The target is cytochrome c class II from Ectothiorhodospiraceae.

Target sequence: MKTTARALIAGLALTLAAGTAWAVEADDAIEYRKAVFQVFKWNMGPMGAMAQGDRPFDREVLAKHAEQMARTADLPWQGYVDGSDLGDTASKPEVWTNRARFDELARNFEAQAARLLEVVNSDAGEREIRMEIGRLGQACRTCHDDFRISRR

Starting minibinder sequence: MTLLEQLERAETFEEKWEIIKKMYVEMLEKIEALKRENPGDDDVDDLLNDIKMLGIFPKFGDPKEFDDEDSDDIVDIARSTSKKLQRLLQ

Predicted starting complex, target first:
């Protein structure tokens, strides 16, 4: 009786915890995509500084950042769930009301990240790599201009 | 006449390119002053980054290597960047 009752209670508690733990809220989706954008910022900063000439140009370091950028470029978009236009977010409502344009710019960013990695791994010189970093920066900027609220 | 007004009047991309070079230098000086006056301001930091990324093209690029779509995009980015800076300076 005691052993059977404890097993039933433990089984029920685990089922309830599992059932409630997998729900995703809009606030979690907002924090998810903000975290992915920190990964982009982490990699874009050093690449941009090298491309601008603010740091010594280091092709091996650039290649590692370019690889991380390309591998993570498609991650944020799943965090743009319905209802996540409200809360602690800088996203404009146009992400949802003009979703086709948002998705187009997302694919362009992914393509530019992949292109940069291809060029860095080629026999291209520093000038060509700098130009591709600049194009990736344009892709970031275009999406921000259309879909990010200015905080000030 | 401002550099932005000169950009709007220019006819060829090569003319616009020379103006964008000047715009980059002027904008960089102004935004770095704003950065010193407003440390930690995200809008200032974002615009500083936008100006530096734009600057890659005039510093290291060749205007003859850009097709019409890329050329139009670079001009549009220079225009919008200049307008953002004007608003922050007001």
């Amino acid at each position: 009786m005691k052993t059977t009752a404890r097993a039933l209670i433990a089984g029920l508690a685990l089922t309830l915890a599992a059932g409630t733990a997998w729900a995703v809220e809009a606030d979690d989706a907002i924090e998810y995509r903000k975290a992915v954008f920190q990964v982009f910022k982490w990699n874009m900063g050093p690449m941009g500084a090298m491309a601008q000439g603010d740091r010594p140009f280091d092709r091996e370091v650039l290649a590692k950042h370019a690889e991380q950028m390309a591998r993570t470029a498609d991650l944020p978009w799943q965090g743009y769930v319905d209802g996540s236009d409200l809360g602690d977010t800088a996203s404009k409502p146009e992400v949802w009301t003009n979703r086709a344009r948002f998705d187009e710019l997302a694919r362009n960013f992914e393509a530019q990240a992949a292109r940069l990695l291809e060029v860095v791994n080629s026999d291209a010189g520093e000038r060509e790599i700098r130009m591709e970093i600049g194009r990736l920066g344009q892709a970031c900027r275009t999406c921000h201009d259309d879909f990010r609220i200015s905080r000030r | 006449m401002t550099l932005l007004e000169q950009l709007e009047r220019a006819e060829t991309f090569e003319e616009k390119w020379e103006i964008i070079k000047k715009m980059y230098v002027e904008m960089l000086e102004k935004i770095e002053a704003l950065k010193r006056e407003n440390p930690g301001d995200d809008d200032v930091d974002d615009l500083l980054n936008d100006i530096k990324m734009l600057g890659i093209f005039p510093k290291f690029g060749d205007p003859k290597e850009f097709d019409d779509e890329d050329s139009d995009d670079i001009v549009d980015i220079a225009r919008s960047t200049s307008k953002k800076l004007q608003r922050l300076l007001q």

All structures and binding outcomes described here were computed, and none was measured in an experiment.

The first variant carried K84E. Lys84, in the binder's fourth helix, formed a salt bridge with the target's Asp145 but also lay near the like charge of its Arg141. Were the binder to take on K84E, the predicted result would be essentially no change in binding. Glu84 made no lasting contact, while binder Ser80 gained a hydrogen bond to target Asp145, and binder Phe60 a backbone hydrogen bond with target Arg127. These may have offset the lost bridge. The starting design remained the template, the best design so far and the basis for the next mutation.

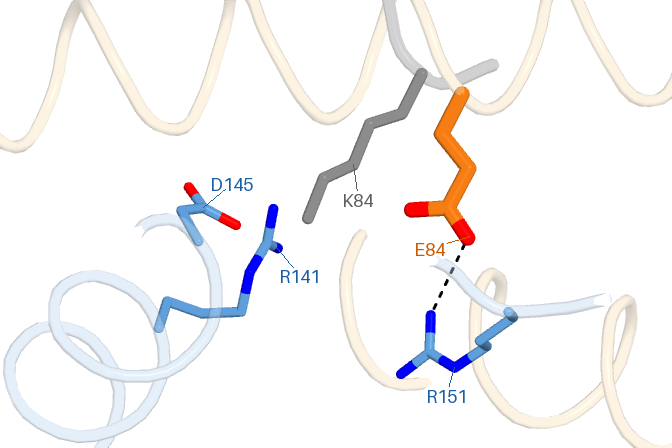
K84E is shown with the old side chain in gray, the new one in orange, and target residues Arg141, Asp145 and Arg151 in blue. In every panel, a dashed line is a polar contact in that particular model; the text counts only contacts that most of the models share.

K84R replaced the same lysine, beside target Arg141 and Asp145, while keeping its positive charge. Versus the template, this variant was predicted to be the stronger binder. Arg84 stayed near target Arg141 and showed no bridge to Asp145, though binder Asp43 gained one with target Arg152. Arginine spreads its charge more widely than lysine, but the local contacts did not explain the gain. K84R was carried forward.

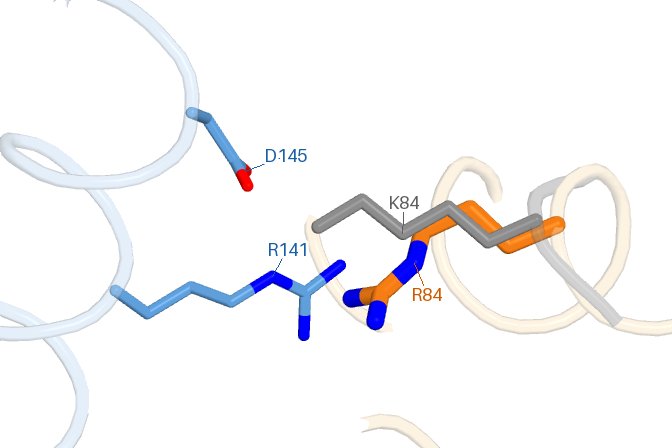
K84R is shown with target Arg141 and Asp145.

S80W put a large aromatic ring in the fourth helix, where Ser80 only grazed target Arg141. The computed outcome for S80W was weaker binding. Trp80 lay against target Arg141 and Asp145, but binder Met53 lost its contact with target Ile133. A bulky ring among charged residues was probably a poor exchange for that hydrophobic contact, and Ser80 stayed.

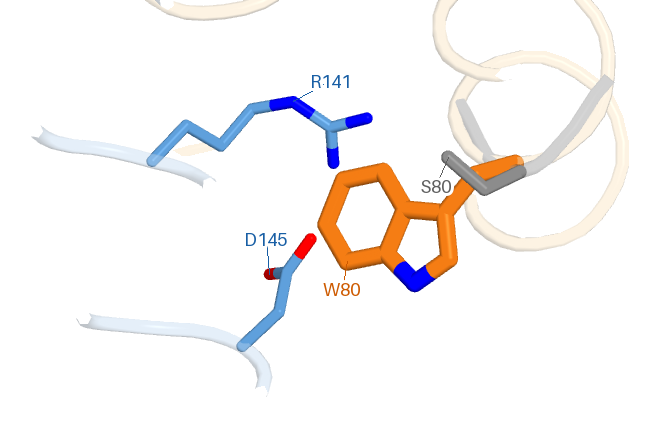
S80W is shown with target Arg141 and Asp145.

D43E lengthened an acidic side chain in the third helix, where Asp43 touched target Arg151 and formed a salt bridge with Arg152. For this variant, the predicted strength of binding shrank. Glu43 kept the bridge and added hydrogen bonds to the target's Ser150 and the backbone of its Arg152, so the contacts offered no clear reason for the loss. The template kept Asp43.

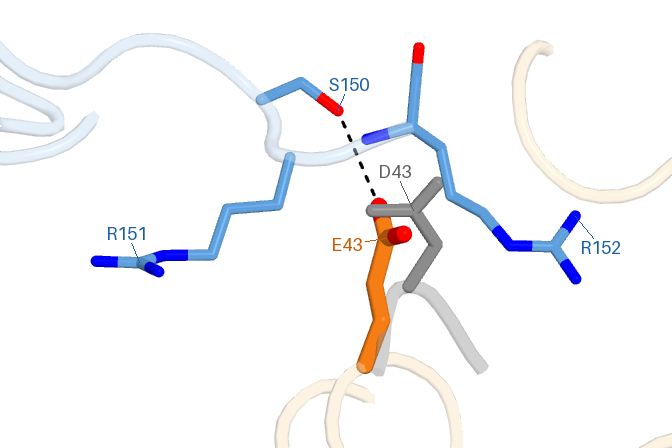
D43E is shown with target Ser150, Arg151 and Arg152.

Next, M53E was examined in the third helix, where Met53 rested against target Ile133. Modelled binding was greatly diminished by it. Glu53 only brushed target Met44, Gln52, Gly137 and Arg141, and binder Asp41 lost a salt bridge with target Arg152. A carboxylate is costly to remove from water, and this partly nonpolar site probably gave it little in return. Met53 was retained.

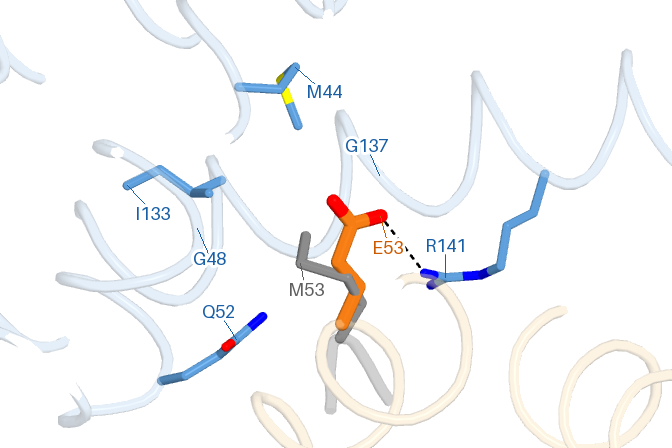
M53E is shown with target Met44, Gly48, Gln52, Ile133, Gly137 and Arg141.

D70P changed a fourth-helix aspartate that formed a salt bridge with target Arg135. With D70P, the binder was expected to bind far less avidly. Pro70 hardly reached that arginine, and the bridge from binder Asp43 to target Arg152 also disappeared. Proline lacks both the charge and a backbone amide hydrogen, so it may have disturbed the helix as well as removing an ion pair. The mutation was dropped.

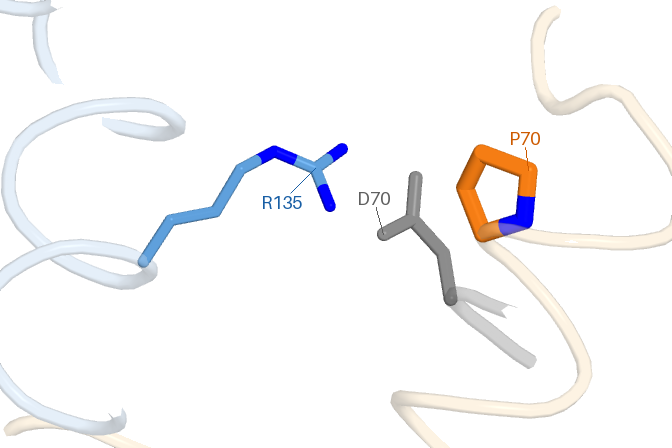
D70P is shown with target Arg135.

I77L moved the branch point of a fourth-helix side chain that leaned on target Arg141. Were the binder to adopt I77L, predicted binding would stay about the same. Leu77 touched both Gln138 and Arg141 of the target. Target Gln138 also gained contacts with binder Asp73 but lost one with binder Phe57, suggesting that packing was merely redistributed. The template was unchanged.

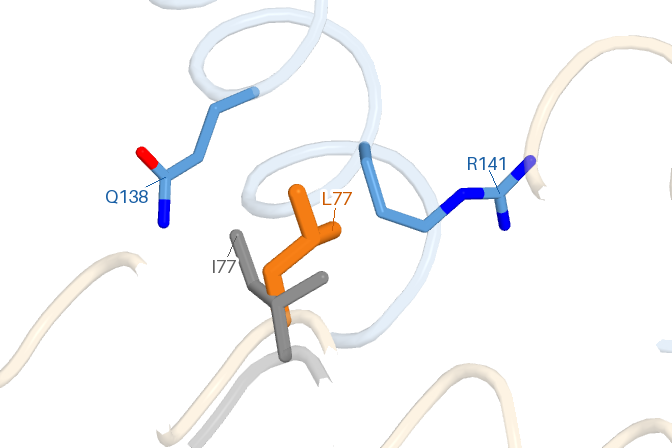
I77L is shown with target Gln138 and Arg141.

K52G removed a third-helix side chain that lay along target Gln52 and formed a salt bridge with target Asp54. Versus the template, this variant was predicted to be a much weaker binder. Gly52 kept only a faint contact with target Gln52. Binder Arg84 gained a bridge to target Asp145, but binder Asp43 lost its bridge to target Arg152, and binder Phe57 its contact with target Gln138. Losing the lysine's interactions likely mattered, as may glycine's poor fit to helices. Lys52 stayed.

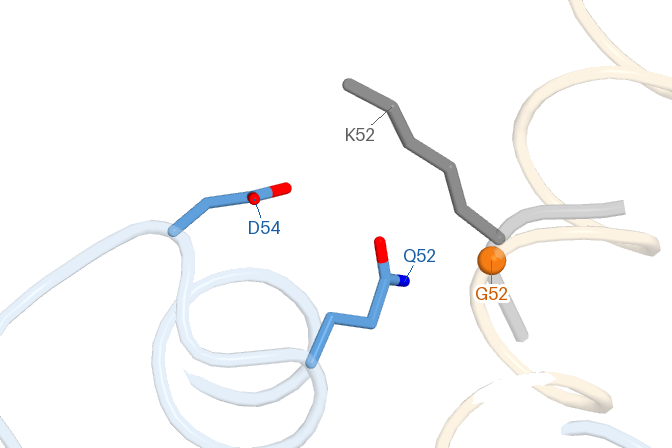
K52G is shown with target Gln52 and Asp54.

K22E reversed a charge in the second helix, where Lys22 had no persistent contact with the target. Computed binding for K22E was essentially unaltered. Glu22 made no lasting contact either, so the position was probably too remote to matter. The mutation was not kept.

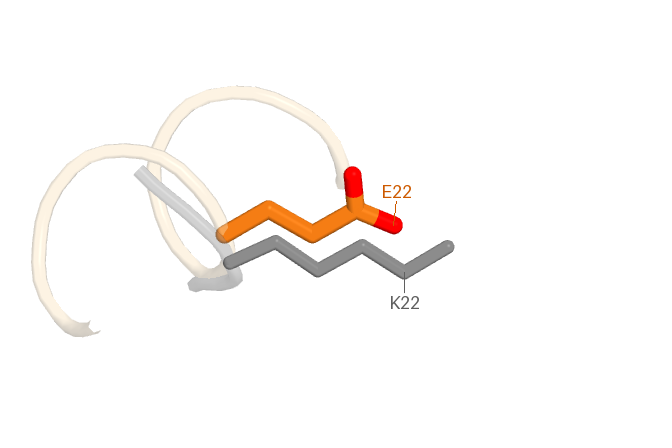
K22E is shown, with no target residue near enough to draw.

D73M placed a longer, uncharged side chain in the fourth helix, where Asp73 just skimmed target Gln138. For this variant, the predicted strength of binding grew. Met73 settled against that glutamine, and binder Phe60 gained contact with target Gly53, although binder Leu88 parted from target Arg152. Flexible methionine probably covered this surface better than a short, strongly hydrated aspartate. D73M joined K84R in the template.

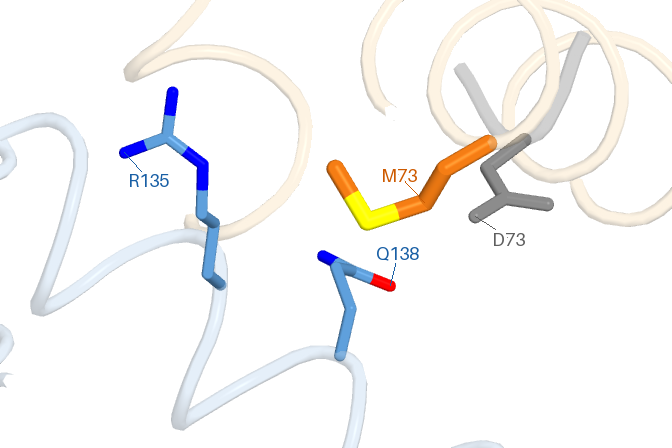
D73M is shown with target Arg135 and Gln138.

I77A was then examined one helical turn away, where Ile77 now lay against target Gln138. Predicted binding was enhanced by it. Ala77 scarcely met target Gln138 and Arg141, but binder Met53 reached target Gly48, and binder Asp76 formed a salt bridge with target Arg141 while approaching the like charge of Asp145. Target Arg141 gave up its bridge to binder Asp50 and its hydrogen bond to binder Thr81, but was no longer close to the binder's positive Arg84. Unlike leucine, the small alanine may have left room for a better arrangement of its neighbours. I77A was carried forward.

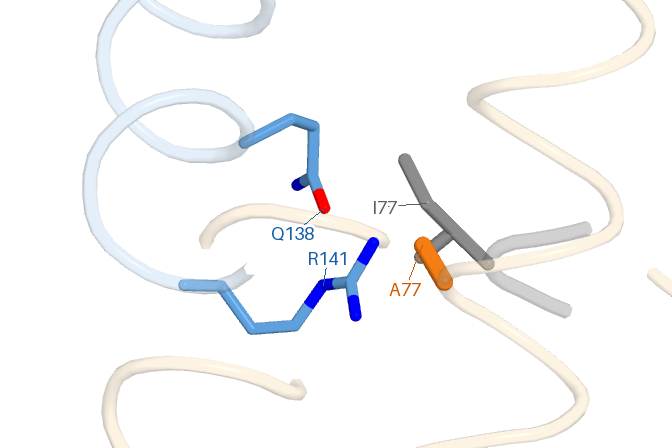
I77A is shown with target Gln138 and Arg141.

M53Y introduced an aromatic ring where Met53 contacted target Gly48 and Ile133. With M53Y, the binder was expected to bind much as before. Tyr53 fitted against target Met44, Gly48 and Gly137 and hydrogen-bonded to the Met44 backbone. Taken with M53E, this suggested that the site accepted large neutral side chains more readily than a negative charge. The template kept Met53.

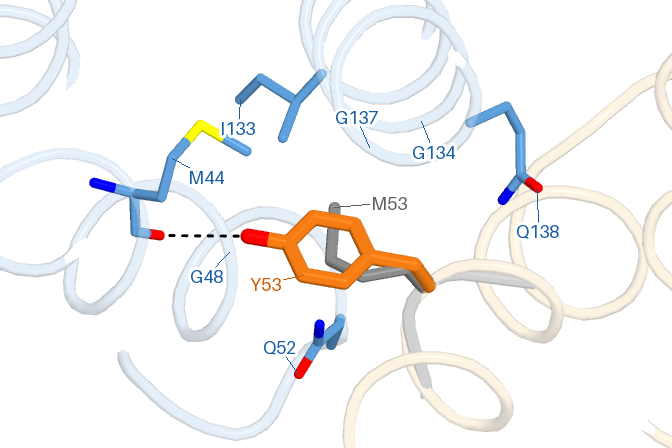
M53Y is shown with target Met44, Gly48, Gln52, Ile133, Gly134, Gly137 and Gln138.

I56W enlarged a third-helix residue that sat against target Ala51, Gln52 and Arg130. Were the binder to take on I56W, the predicted result would be a large loss of binding. Trp56 touched target Ala51, Arg130 and Met131 and hydrogen-bonded to the Arg130 backbone, while binder Met53, Leu54 and Asp70 also gained contacts. However, binder Phe57 came away from target Arg135 and Gln138, and binder Asp76 lost its bridge to target Arg141. The ring probably shifted the interface at a cost that the new contacts could not repay. Ile56 was retained.

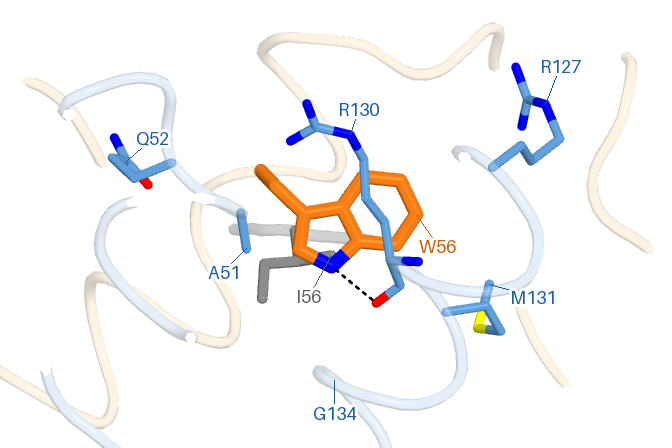
I56W is shown with target Ala51, Gln52, Arg127, Arg130, Met131 and Gly134.

D43L removed the charge of binder Asp43, which in this template rested on target Arg151. Versus the template, this variant was modelled as an about equally good binder. Leu43 lay against target Arg152 instead, suggesting that a negative charge was not essential here. The mutation was not adopted.

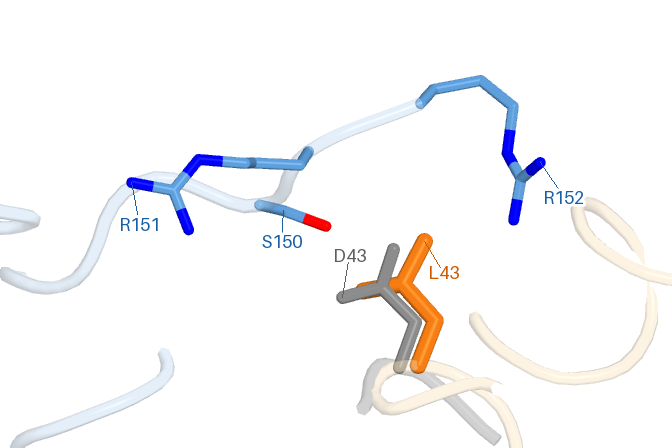
D43L is shown with target Ser150, Arg151 and Arg152.

D43E was tried again, now on the template in which Asp43 touched only target Arg151. The computed outcome for D43E was practically unaltered binding. Glu43 hydrogen-bonded to target Ser150, and both it and binder Asp41 formed salt bridges with target Arg151. Extra polar contacts with the end of the target chain again brought no benefit, perhaps because water competed for them. Asp43 stayed, though the same mutation had fared differently on two templates.

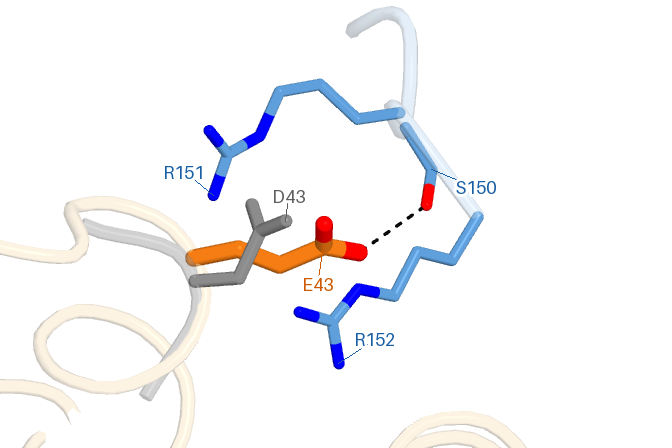
D43E is shown with target Ser150, Arg151 and Arg152.

The best design overall was K84R+D73M+I77A, predicted to bind far better than the start, with a confidently modelled interface.

Final sequence: MTLLEQLERAETFEEKWEIIKKMYVEMLEKIEALKRENPGDDDVDDLLNDIKMLGIFPKFGDPKEFDDEDSDMIVDAARSTSKRLQRLLQ

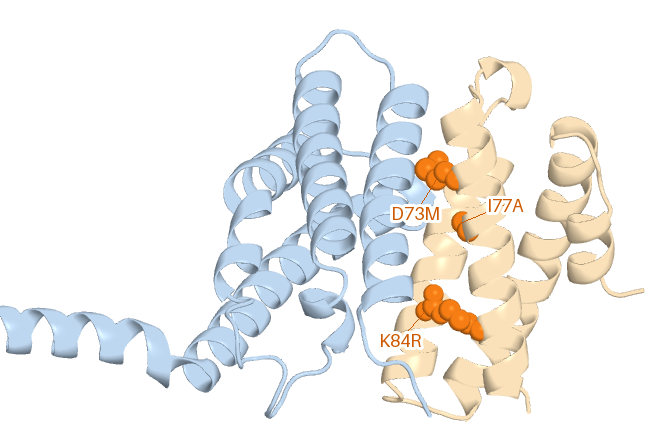
The whole final complex is shown with the target in pale blue, the binder in pale orange, and the side chains changed by K84R+D73M+I77A as orange spheres.

The predictions favored a binder that engaged this target mainly through its third and fourth helices. In the third, Met53, Ile56, Phe57 and Phe60 laid hydrophobic side chains on the target's helices around Gly48 to Gln52 and Arg130 to Gln138. Binder position 53 suited a large neutral residue, methionine or tyrosine, while position 56 suited isoleucine far better than tryptophan. In the fourth helix, the preferred residues were methionine at 73 against target Arg135 and Gln138, a small alanine at 77, and arginine at 84, which paired with target Asp145 in the final model. The salt bridges from binder Lys52 to target Asp54 and from binder Asp70 to target Arg135 appeared worth preserving.

In the binder, the predictions disfavored a negative charge at 53, tryptophan at 56 or 80, glycine at 52 and proline at 70. They gave no reward for extra polar contacts from position 43 to the end of the target chain.